The target is the helicase associated domain-containing protein from Streptomyces broussonetiae, and its sequence is: MAGLARRLRAGQWIADARRHYARERLDGERVQQLEQLGMVWSHRDVAWEEGLTAARGWATENGHLVAPLDAVHRGHKVGIWLKNQRADVRAGTLSAERREQLEDVDPAWCPTWPVAWQRIFRLVRRHLDAGGTLPTVPGQAVDQGEDLRRWVGQQRLGFDTLSVVQQWMCEHVLGIEPAAEEEKPKPRRAHSDRWAMNYDAACQYYEREDTSAYPGDTPNGWSSATPTAGTSRSGT

The starting binder, a nanobody numbered sequentially from its first residue, is: DVQLVESGGGLVQPGGSLRLSCAASESDLGSNVMAWYRQGPGEQRELVAVIWSLTFRSYADSVKGRFTISRDNAKNMVYLLMSNLRPEDTAVYYCNRDDGEPWGQGTQVTVSS

A model of the two together, with the target as the first chain:
């Protein structure tokens, strides 16, 4: 009890010192003393610690760091915070130490495909790991606001739009098979209006390219992931 | 620009072992899902192992129990330990983290008596 209370007081005192330093209200002698203890003064360090604390709390309660954008943990907008950290990864501005801190919480926190896809994949995996089976009725299995049956159906019907890794993970890890051709809705646009079909495909391409790391013109990640006689690529 | 360099291939007898390595140049592999692929003579490339995290790995049925994927984030490396190799494991092996990323040259594994 006494040791915990001392650590809590020291943590508050350090946070107070950082706030005073940021406001230029801490004298130089105290600044030097704290720097000799290894104090780091940045306001960005304080914001980082608050965000990481919220992310750890979210992961403790939810089991992962692929939180939805609107996720909030104890008043902190952790969903947006994580999105910003992923943007910093893509920009090359997130330090290796900070990446490691997030990876320690969830090594798969920053996927190359849409975050929502990975989140629901993990929810389905969790359902199966708990002894469940793939749900067969809409609403039968809902987790974190996601209808797992609806998502499974979407992956089956849109299987060809998934990357090679996504397809393999669906089949191999979840047991989801692509929909048979007979199960797919007939493309009304393909039967009656060639211009509308091409326009709709262009719209879907732009939406995926704007919101995804995948190239939008690849019909299946497997075919584009195959190196063609790659010996011409120089070993430099 | 990310360059992935595969190494560790070679000629090995059936039942033998090899460890393949995948190095990124100056890019950080740490958060990415990484996979090993192989392409045998006249065949399409197939995925053989995926690693999401140090504790979350998955394998194709044809290699389960014989291959182990691992990563060392401090060294920015991904590995494939192959044991009890069979002639049908003969292929060029590649690592990759994204669809559409440039592929490396791969590393040849030949299992022959």
């Amino acid at each position: 009890m006494a040791g915990l209370a001392r650590r809590l007081r020291a943590g508050q005192w350090i946070a107070d010192a950082r706030r005073h330093y940021a406001r230029e209200r801490l004298d130089g002698e105290r600044v030097q003393q704290l720097e000799q203890l290894g104090m780091v003064w940045s306001h960005r360090d304080v914001a980082w610690e608050e965000g990481l604390t919220a992310a750890r709390g979210w992961a403790t309660e939810n089991g992962h760091l692929v939180a939805p954008l609107d996720a909030v943990h104890r008043g902190h907008k952790v969903g947006i915070w994580l999105k910003n950290q992923r943007a910093d990864v893509r920009a090359g501005t997130l330090s290796a130490e900070r990446r490691e801190q997030l990876e320690d919480v969830d090594p798969a926190w920053c996927p190359t495909w849409p975050v929502a896809w990975q989140r629901i994949f993990r929810l389905v995996r969790r359902h199966l790991d708990a002894g469940g089976t793939l749900p067969t009725v809409p609403g039968q299995a809902v987790d974190q606001g996601e209808d797992l049956r609806r998502w499974v159906g979407q992956q089956r019907l849109g299987f060809d739009t998934l990357s090679v890794v996504q397809q393999w993970m669906c089949e191999h890890v979840l047991g989801i098979e692509p929909a048979a051709e007979e199960e797919k809705p007939k493309p009304r646009r393909a039967h009656s209006d060639r211009w509308a079909m091409n326009y709709d495909a262009a719209c879907q391409y732009y939406e995926r390219e704007d919101t995804s790391a995948y190239p939008g013109d690849t019909p299946n990640g497997w075919s584009s992931a195959t190196p063609t006689a790659g010996t011409s690529r120089s070993g430099t | 620009d990310v360059q992935l360099v595969e190494s560790g291939g070679g000629l090995v007898q059936p039942g033998g072992s090899l460890r393949l390595s995948c190095a990124a140049s100056e890019s950080d592999l740490g958060s990415n899902v990484m996979a090993w692929y192989r392409q045998g003579p006249g065949e399409q490339r197939e995925l053989v192992a995926v690693i999401w995290s140090l504790t979350f790995r998955s394998y194709a049925d044809s290699v389960k129990g014989r291959f182990t994927i691992s990563r060392d984030n401090a060294k920015n490396m991904v590995y494939l330990l192959m044991s009890n190799l069979r002639p049908e494991d003969t292929a060029v092996y590649y690592c990759n983290r994204d669809d559409g990323e440039p592929w490396g040259q791969g590393t040849q594994v030949t299992v022959s008596s």

Every structure and every binding result described here comes out of a computer model; none was measured in a laboratory.

The first trial makes three substitutions in the starting nanobody, p.Val50Tyr/p.Tyr59Arg/p.Arg97Asn. Predicted affinity falls sharply, and the starting design remains the running best. Val50, in CDR2, packs against the target's Trp168 and Met169; Tyr59 only grazes Trp168, and Arg97 in CDR3 has no steady partner. The model finds no reliable placement for the variant, so its new contacts are unknown. One plausible inference is that tyrosine is too bulky for the space a valine fills at position 50, though the other two substitutions may share the blame.

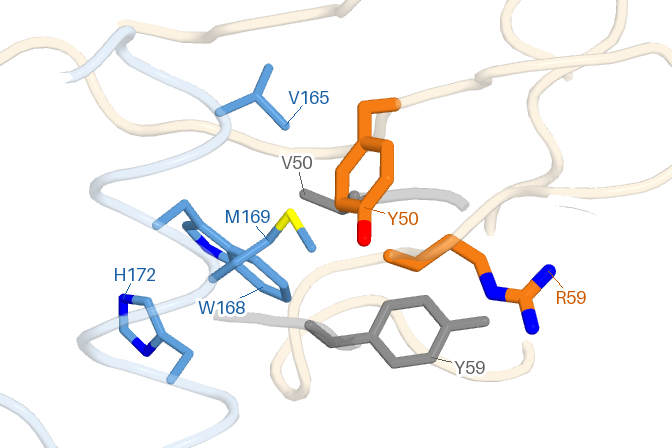
Close-up of p.Val50Tyr/p.Tyr59Arg, with the old side chains in gray, the new ones in orange and the target's Val165, Trp168, Met169 and His172 in blue. These views use one predicted model apiece and draw its polar contacts as dashes; only those that persist from model to model count as bonds in the text.

The second trial applies p.Gly30Val/p.Val50Ser/p.Phe56Trp to the same starting design. It is predicted to bind far more weakly, and nothing is carried forward. Again Val50 gives up a side chain that rests on Trp168 and Met169, this time for a small, polar serine, which probably offers those nonpolar residues less. Gly30 lies at the fringe of the target's Arg99 and Glu103, while Phe56 has no lasting contact here. With no trustworthy pose for the variant, the three effects cannot be separated.

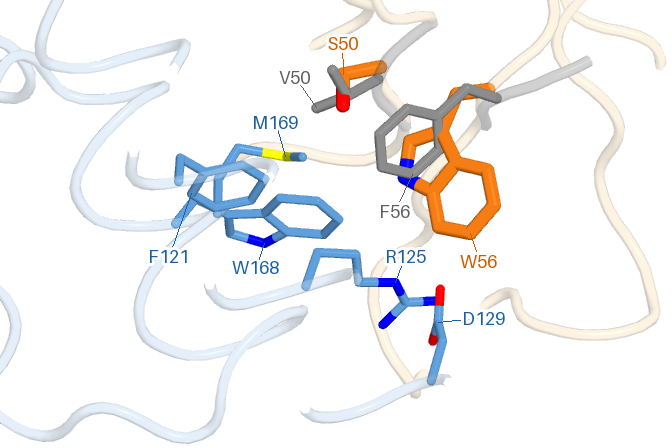
Close-up of p.Phe56Trp/p.Val50Ser, laid onto the earlier design's pose, with the target's Phe121, Arg125, Asp129, Trp168 and Met169.

In the third trial the substitutions are p.Val50Asp/p.Ser53Gly/p.Arg97Asn. Computed binding goes down by a large margin, so the running best is still the starting design. Aspartate would put a negative charge where Val50 meets Trp168 and Met169, a likely poor match for nonpolar surroundings. Ser53, also in CDR2, rests on the target's Pro107, and glycine has no side chain to do the same. Arg97 has no steady contact to lose. The variant's own interface is not resolved with any confidence.

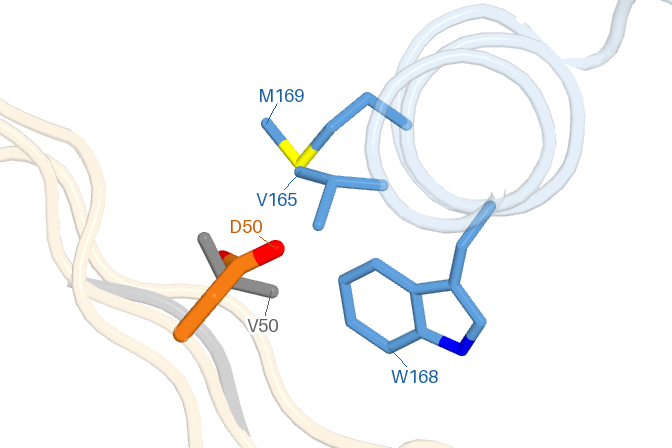
Close-up of p.Val50Asp, laid onto the earlier design's pose, with the target's Val165, Trp168 and Met169.

Trial four combines p.Asn32Phe/p.Val50Ile/p.Ser58Gly. Predicted affinity drops steeply, and all three residues revert. In the running best, Asn32 of CDR1 sits against the target's Thr112, while Val50 and Ser58 both touch Trp168. Isoleucine is nonpolar like valine, so polarity cannot explain a problem at position 50; glycine at 58 does remove a side chain facing Trp168, which may contribute. The model offers no dependable pose to settle the matter.

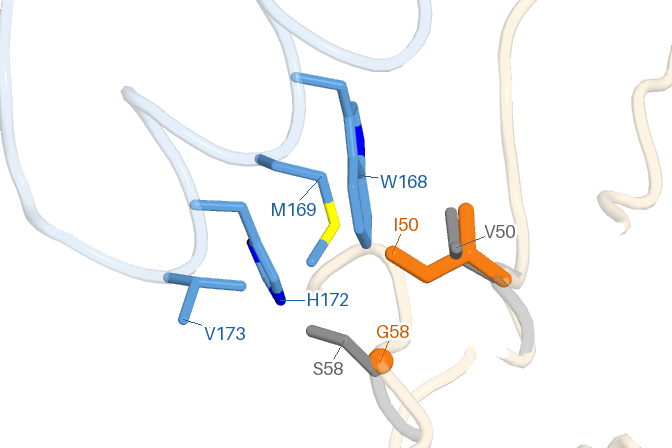
Close-up of p.Val50Ile/p.Ser58Gly, laid onto the earlier design's pose, with the target's Trp168, Met169, His172 and Val173.

The fifth trial introduces p.Gly30Lys/p.Ser58Thr/p.Gly100Asp. It is predicted to bind more weakly, by a clear but less drastic step, and the running best does not change. Gly30 in CDR1 skims Arg99 and Glu103 of the target. Lysine there would bring a positive charge near Arg99, which could repel it, although Glu103 might compensate. Ser58 loses its hydroxyl-bearing side chain to the slightly larger threonine beside Trp168, and Gly100 has no steady contact. The variant's placement is too uncertain to say which matters.

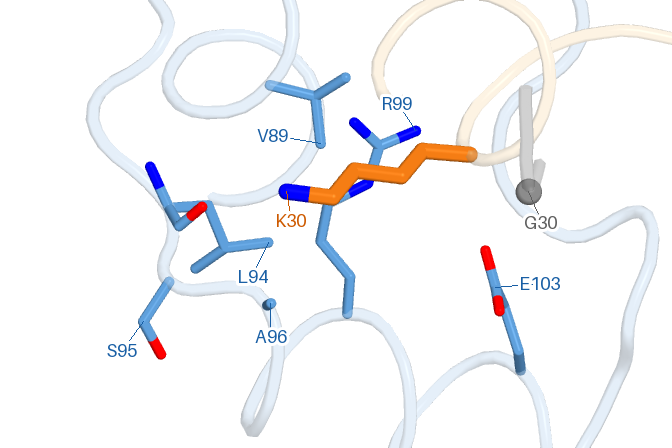
Close-up of p.Gly30Lys, laid onto the earlier design's pose, with the target's Val89, Leu94, Ser95, Ala96, Arg99 and Glu103.

In trial six, p.Trp52Tyr/p.Pro102Tyr alters CDR2 and CDR3. Computed binding goes down heavily, and Trp52 and Pro102 stay. Trp52 is a broad contact in the starting design, lying against the target's Ala108, Trp113, Gln118, Phe121 and Met169. Tyrosine is still aromatic but smaller and more polar, so it may cover this mostly nonpolar group less well. Pro102 touches nothing steadily, yet its replacement could still affect the loop, and no confident variant structure separates the two.

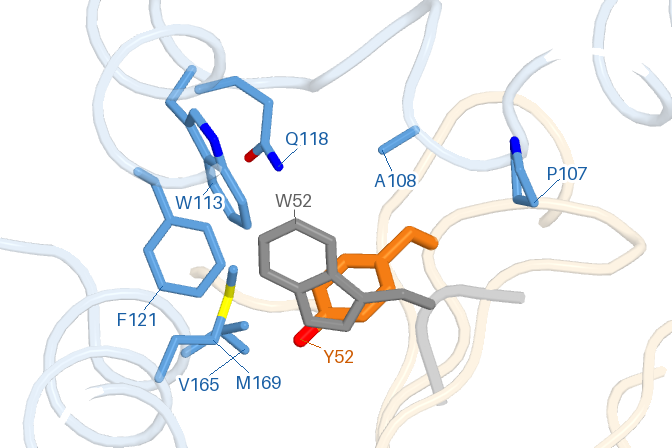
Close-up of p.Trp52Tyr, with the target's Pro107, Ala108, Trp113, Gln118, Phe121, Val165 and Met169.

The seventh trial is p.Val33His/p.Tyr59Asn/p.Gly100Pro. Predicted affinity falls by a wide margin, leaving the running best as it was. Val33, in CDR1, packs on the target's Trp113; Tyr59 has a marginal contact with Trp168; Gly100 has none that lasts. Histidine is larger and more polar than valine, which may suit the spot beside Trp113 poorly. Proline also restricts a backbone that glycine leaves flexible, so the cause remains open, all the more because the new pose is unreliable.

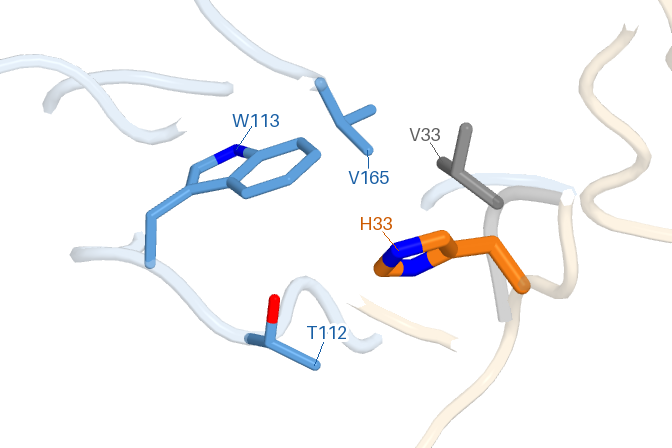
Close-up of p.Val33His, with the target's Thr112, Trp113 and Val165.

Trial eight makes p.Thr55Asp/p.Asp99Asn. It is predicted to bind more tightly, and both substitutions enter the running best. Neither original residue has a steady target contact; Asp55 still has none, and Asn99 in CDR3 only brushes the target's Ser163. The larger differences come with a shift of the whole pose: Phe56 now packs on Phe121 and Val173, and the Asp98 side chain hydrogen-bonds to the backbone of Val165, while the salt bridge from Asp28 to Arg99 disappears. The gain may reflect this rearrangement, but the two substitutions are not separated.

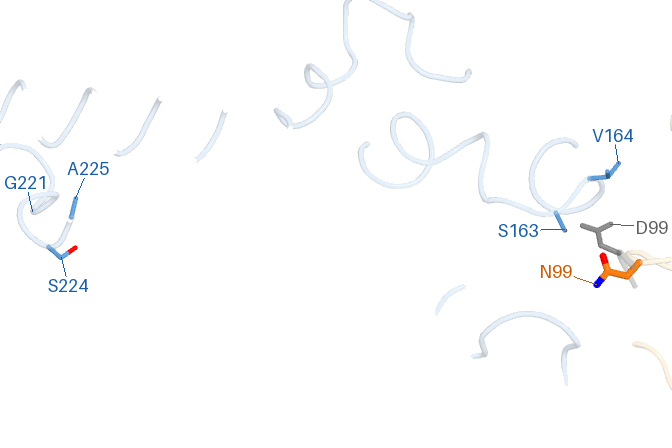
Close-up of p.Asp99Asn, with the target's Ser163, Val164, Gly221, Ser224 and Ala225.

Trial nine adds p.Val33Ile/p.Ser53Met/p.Ser58Tyr to that improved design. Computed binding is essentially unchanged, so none of the three is kept. Ile33 holds the contacts Val33 has with Trp113 and Val165. Met53 reaches His64, Val66 and Ala108, where Ser53 merely skirts Pro107 and Arg122, and Tyr58 extends Ser58's contact with Trp168 to Phe121, Met169 and Val173. Yet the pose moves, and Phe56 loses Phe121, Arg125 and Met169. New contacts and lost ones may roughly cancel.

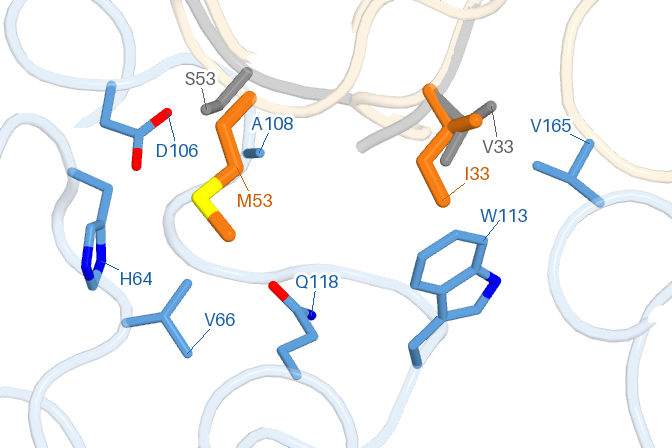
Close-up of p.Ser53Met/p.Val33Ile, with the old binder laid onto the new pose and the target's His64, Val66, Asp106, Ala108, Trp113, Gln118 and Val165.

Trial ten pairs p.Gly30Ser/p.Val33Thr. Predicted affinity falls sharply, and the running best keeps glycine and valine. Gly30 barely meets Arg99, whereas Val33 packs on Trp113 and Val165. Threonine is close to valine in size but carries a hydroxyl, which may be less at home against those nonpolar side chains. That reading is tentative, since the variant has no well-defined pose.

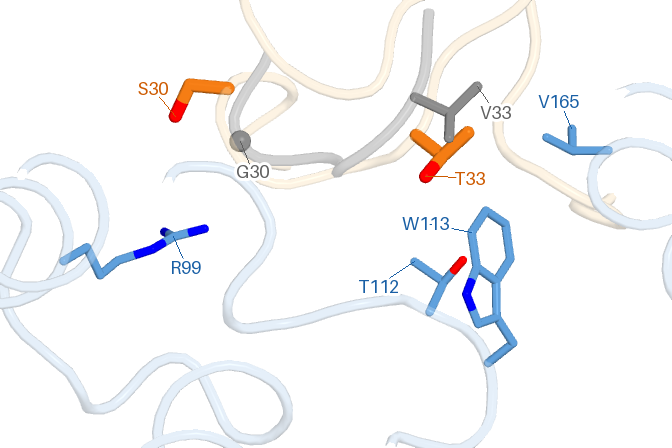
Close-up of p.Val33Thr/p.Gly30Ser, with the target's Arg99, Thr112, Trp113 and Val165.

Trial eleven tests p.Leu54Phe/p.Phe56Lys. It is predicted to bind much more weakly, and both residues revert. Leu54 has only slight contact with Pro107, but Phe56 now packs on Phe121, Arg125, Met169 and Val173. Lysine gives up the aromatic ring and places a positive charge near Arg125, a probable disadvantage. The variant's contacts cannot be read with confidence, and Phe54 might also play a part.

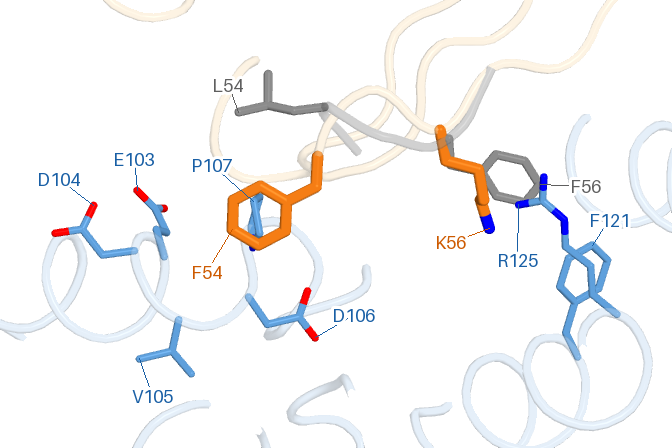
Close-up of p.Phe56Lys/p.Leu54Phe, laid onto the earlier design's pose, with the target's Glu103, Asp104, Val105, Asp106, Pro107, Phe121 and Arg125.

In trial twelve the substitutions are p.Val33Trp/p.Leu54Phe. Computed binding goes down, and neither is retained. Trp33 keeps Trp113 and Val165 and adds Met169, so the larger side chain does find partners. But the pose shifts, and Trp52 trades Trp113, Phe121 and Met169 for Ala108 and Pro111. Phe54 has no steady contact. The bulk at position 33 may displace Trp52 from a better site.

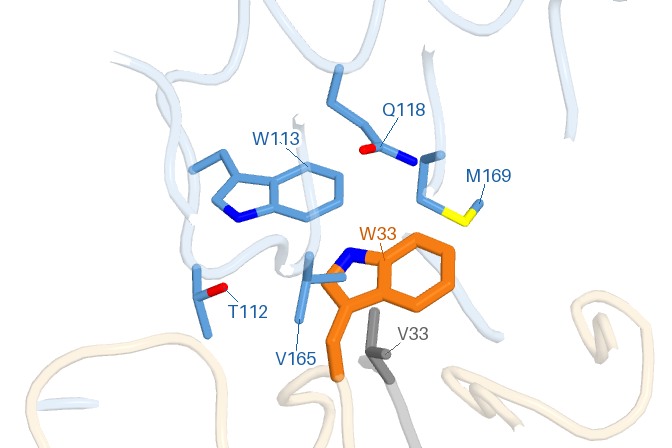
Close-up of p.Val33Trp, with the target's Thr112, Trp113, Gln118, Val165 and Met169.

Trial thirteen brings together p.Val33Thr/p.Leu54Glu/p.Ser58Phe. Predicted affinity rises strongly, and all three join the running best. Thr33 keeps Trp113 but loses Val165, and Glu54 has no steady contact. Phe58 packs on Arg125, Trp168, Met169 and Val173, where Ser58 reaches only Trp168. In the shifted pose Val50 gains Val165 and Trp52 gains Ala108, while Phe56 exchanges Phe121, Arg125 and Met169 for Ala108. The broad nonpolar surface of Phe58 is a likely contributor, though Tyr58 made similar contacts in trial nine without a net gain, so the combination matters.

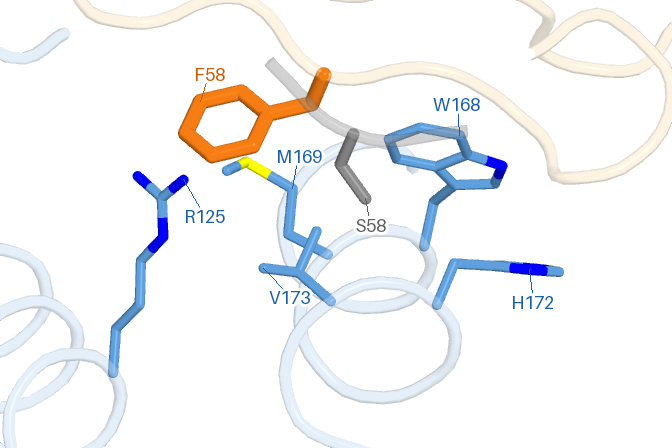
Close-up of p.Ser58Phe, with the target's Arg125, Trp168, Met169, His172 and Val173.

Trial fourteen changes three neighbors in CDR1, p.Leu29Ile/p.Gly30Ser/p.Ser31Gly. It is predicted to bind more tightly, and the three are carried forward. The direct contacts hardly explain it: residue 29 has none before or after, Ser30 loses a faint touch on Val89, and Gly31 only grazes Arg99 and Thr112, where Ser31 grazed Cys110 and Thr112. Elsewhere, the backbone of Leu47 gains a hydrogen bond to Trp168, and Trp52 loses Ala108. An indirect effect on the loop is possible but unproven.

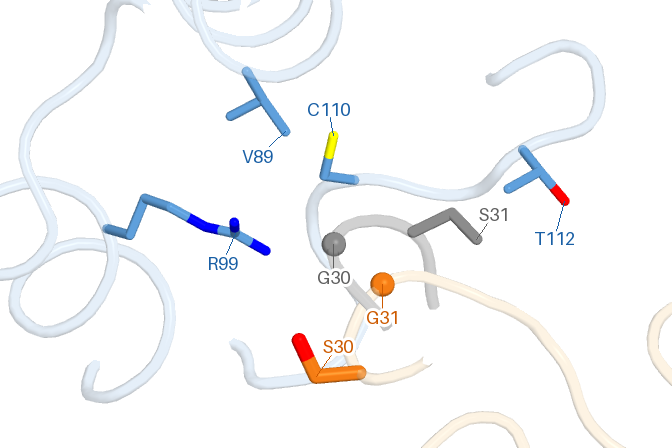
Close-up of p.Ser31Gly/p.Gly30Ser, with the target's Val89, Arg99, Cys110 and Thr112.

The overall best is therefore the product of trial fourteen, predicted to bind far more tightly than the starting design: DVQLVESGGGLVQPGGSLRLSCAASESDISGNTMAWYRQGPGEQRELVAVIWSEDFRFYADSVKGRFTISRDNAKNMVYLLMSNLRPEDTAVYYCNRDNGEPWGQGTQVTVSS

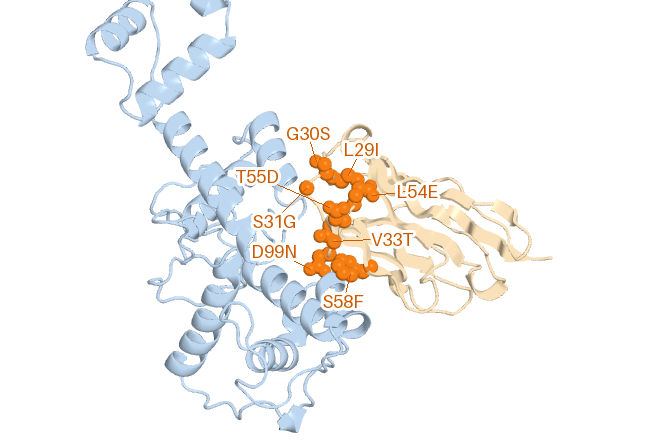
The whole final complex, with the target in pale blue, the binder in pale orange and the side chains that differ from the start as orange spheres.

What the predictions favor is a mostly nonpolar CDR2 face set against the target's Phe121, Val165, Trp168, Met169 and Val173. Position 58 favors a large aromatic side chain, with phenylalanine in the best design; glycine and threonine appear only in weaker combinations. Position 50 is best left as valine, since tyrosine, serine, aspartate and isoleucine all sit in failed combinations, though none was tested alone. Tryptophan at 52 spans Trp113, Gln118, Phe121, Arg122 and Met169, and tyrosine is a doubtful substitute. Phenylalanine at 56 is worth keeping, with lysine and tryptophan both found in losing sets.

Position 33 favors a small side chain against Trp113, but context decides: threonine accompanies a steep loss in trial ten and a strong gain in trial thirteen, and Ser30 likewise appears in both a failure and the final design. Histidine and tryptophan there are better avoided. In CDR3, polar side chains suit the stretch from Ser163 to Val165: Asp98 hydrogen-bonds to Ser163 and the backbone of Val165, and Asn99 to the backbone of Val164. Leu47 adds nonpolar contact with Val165 and Trp168, but, like Asp98, it was never varied, so its importance is inferred from the modelled contacts alone.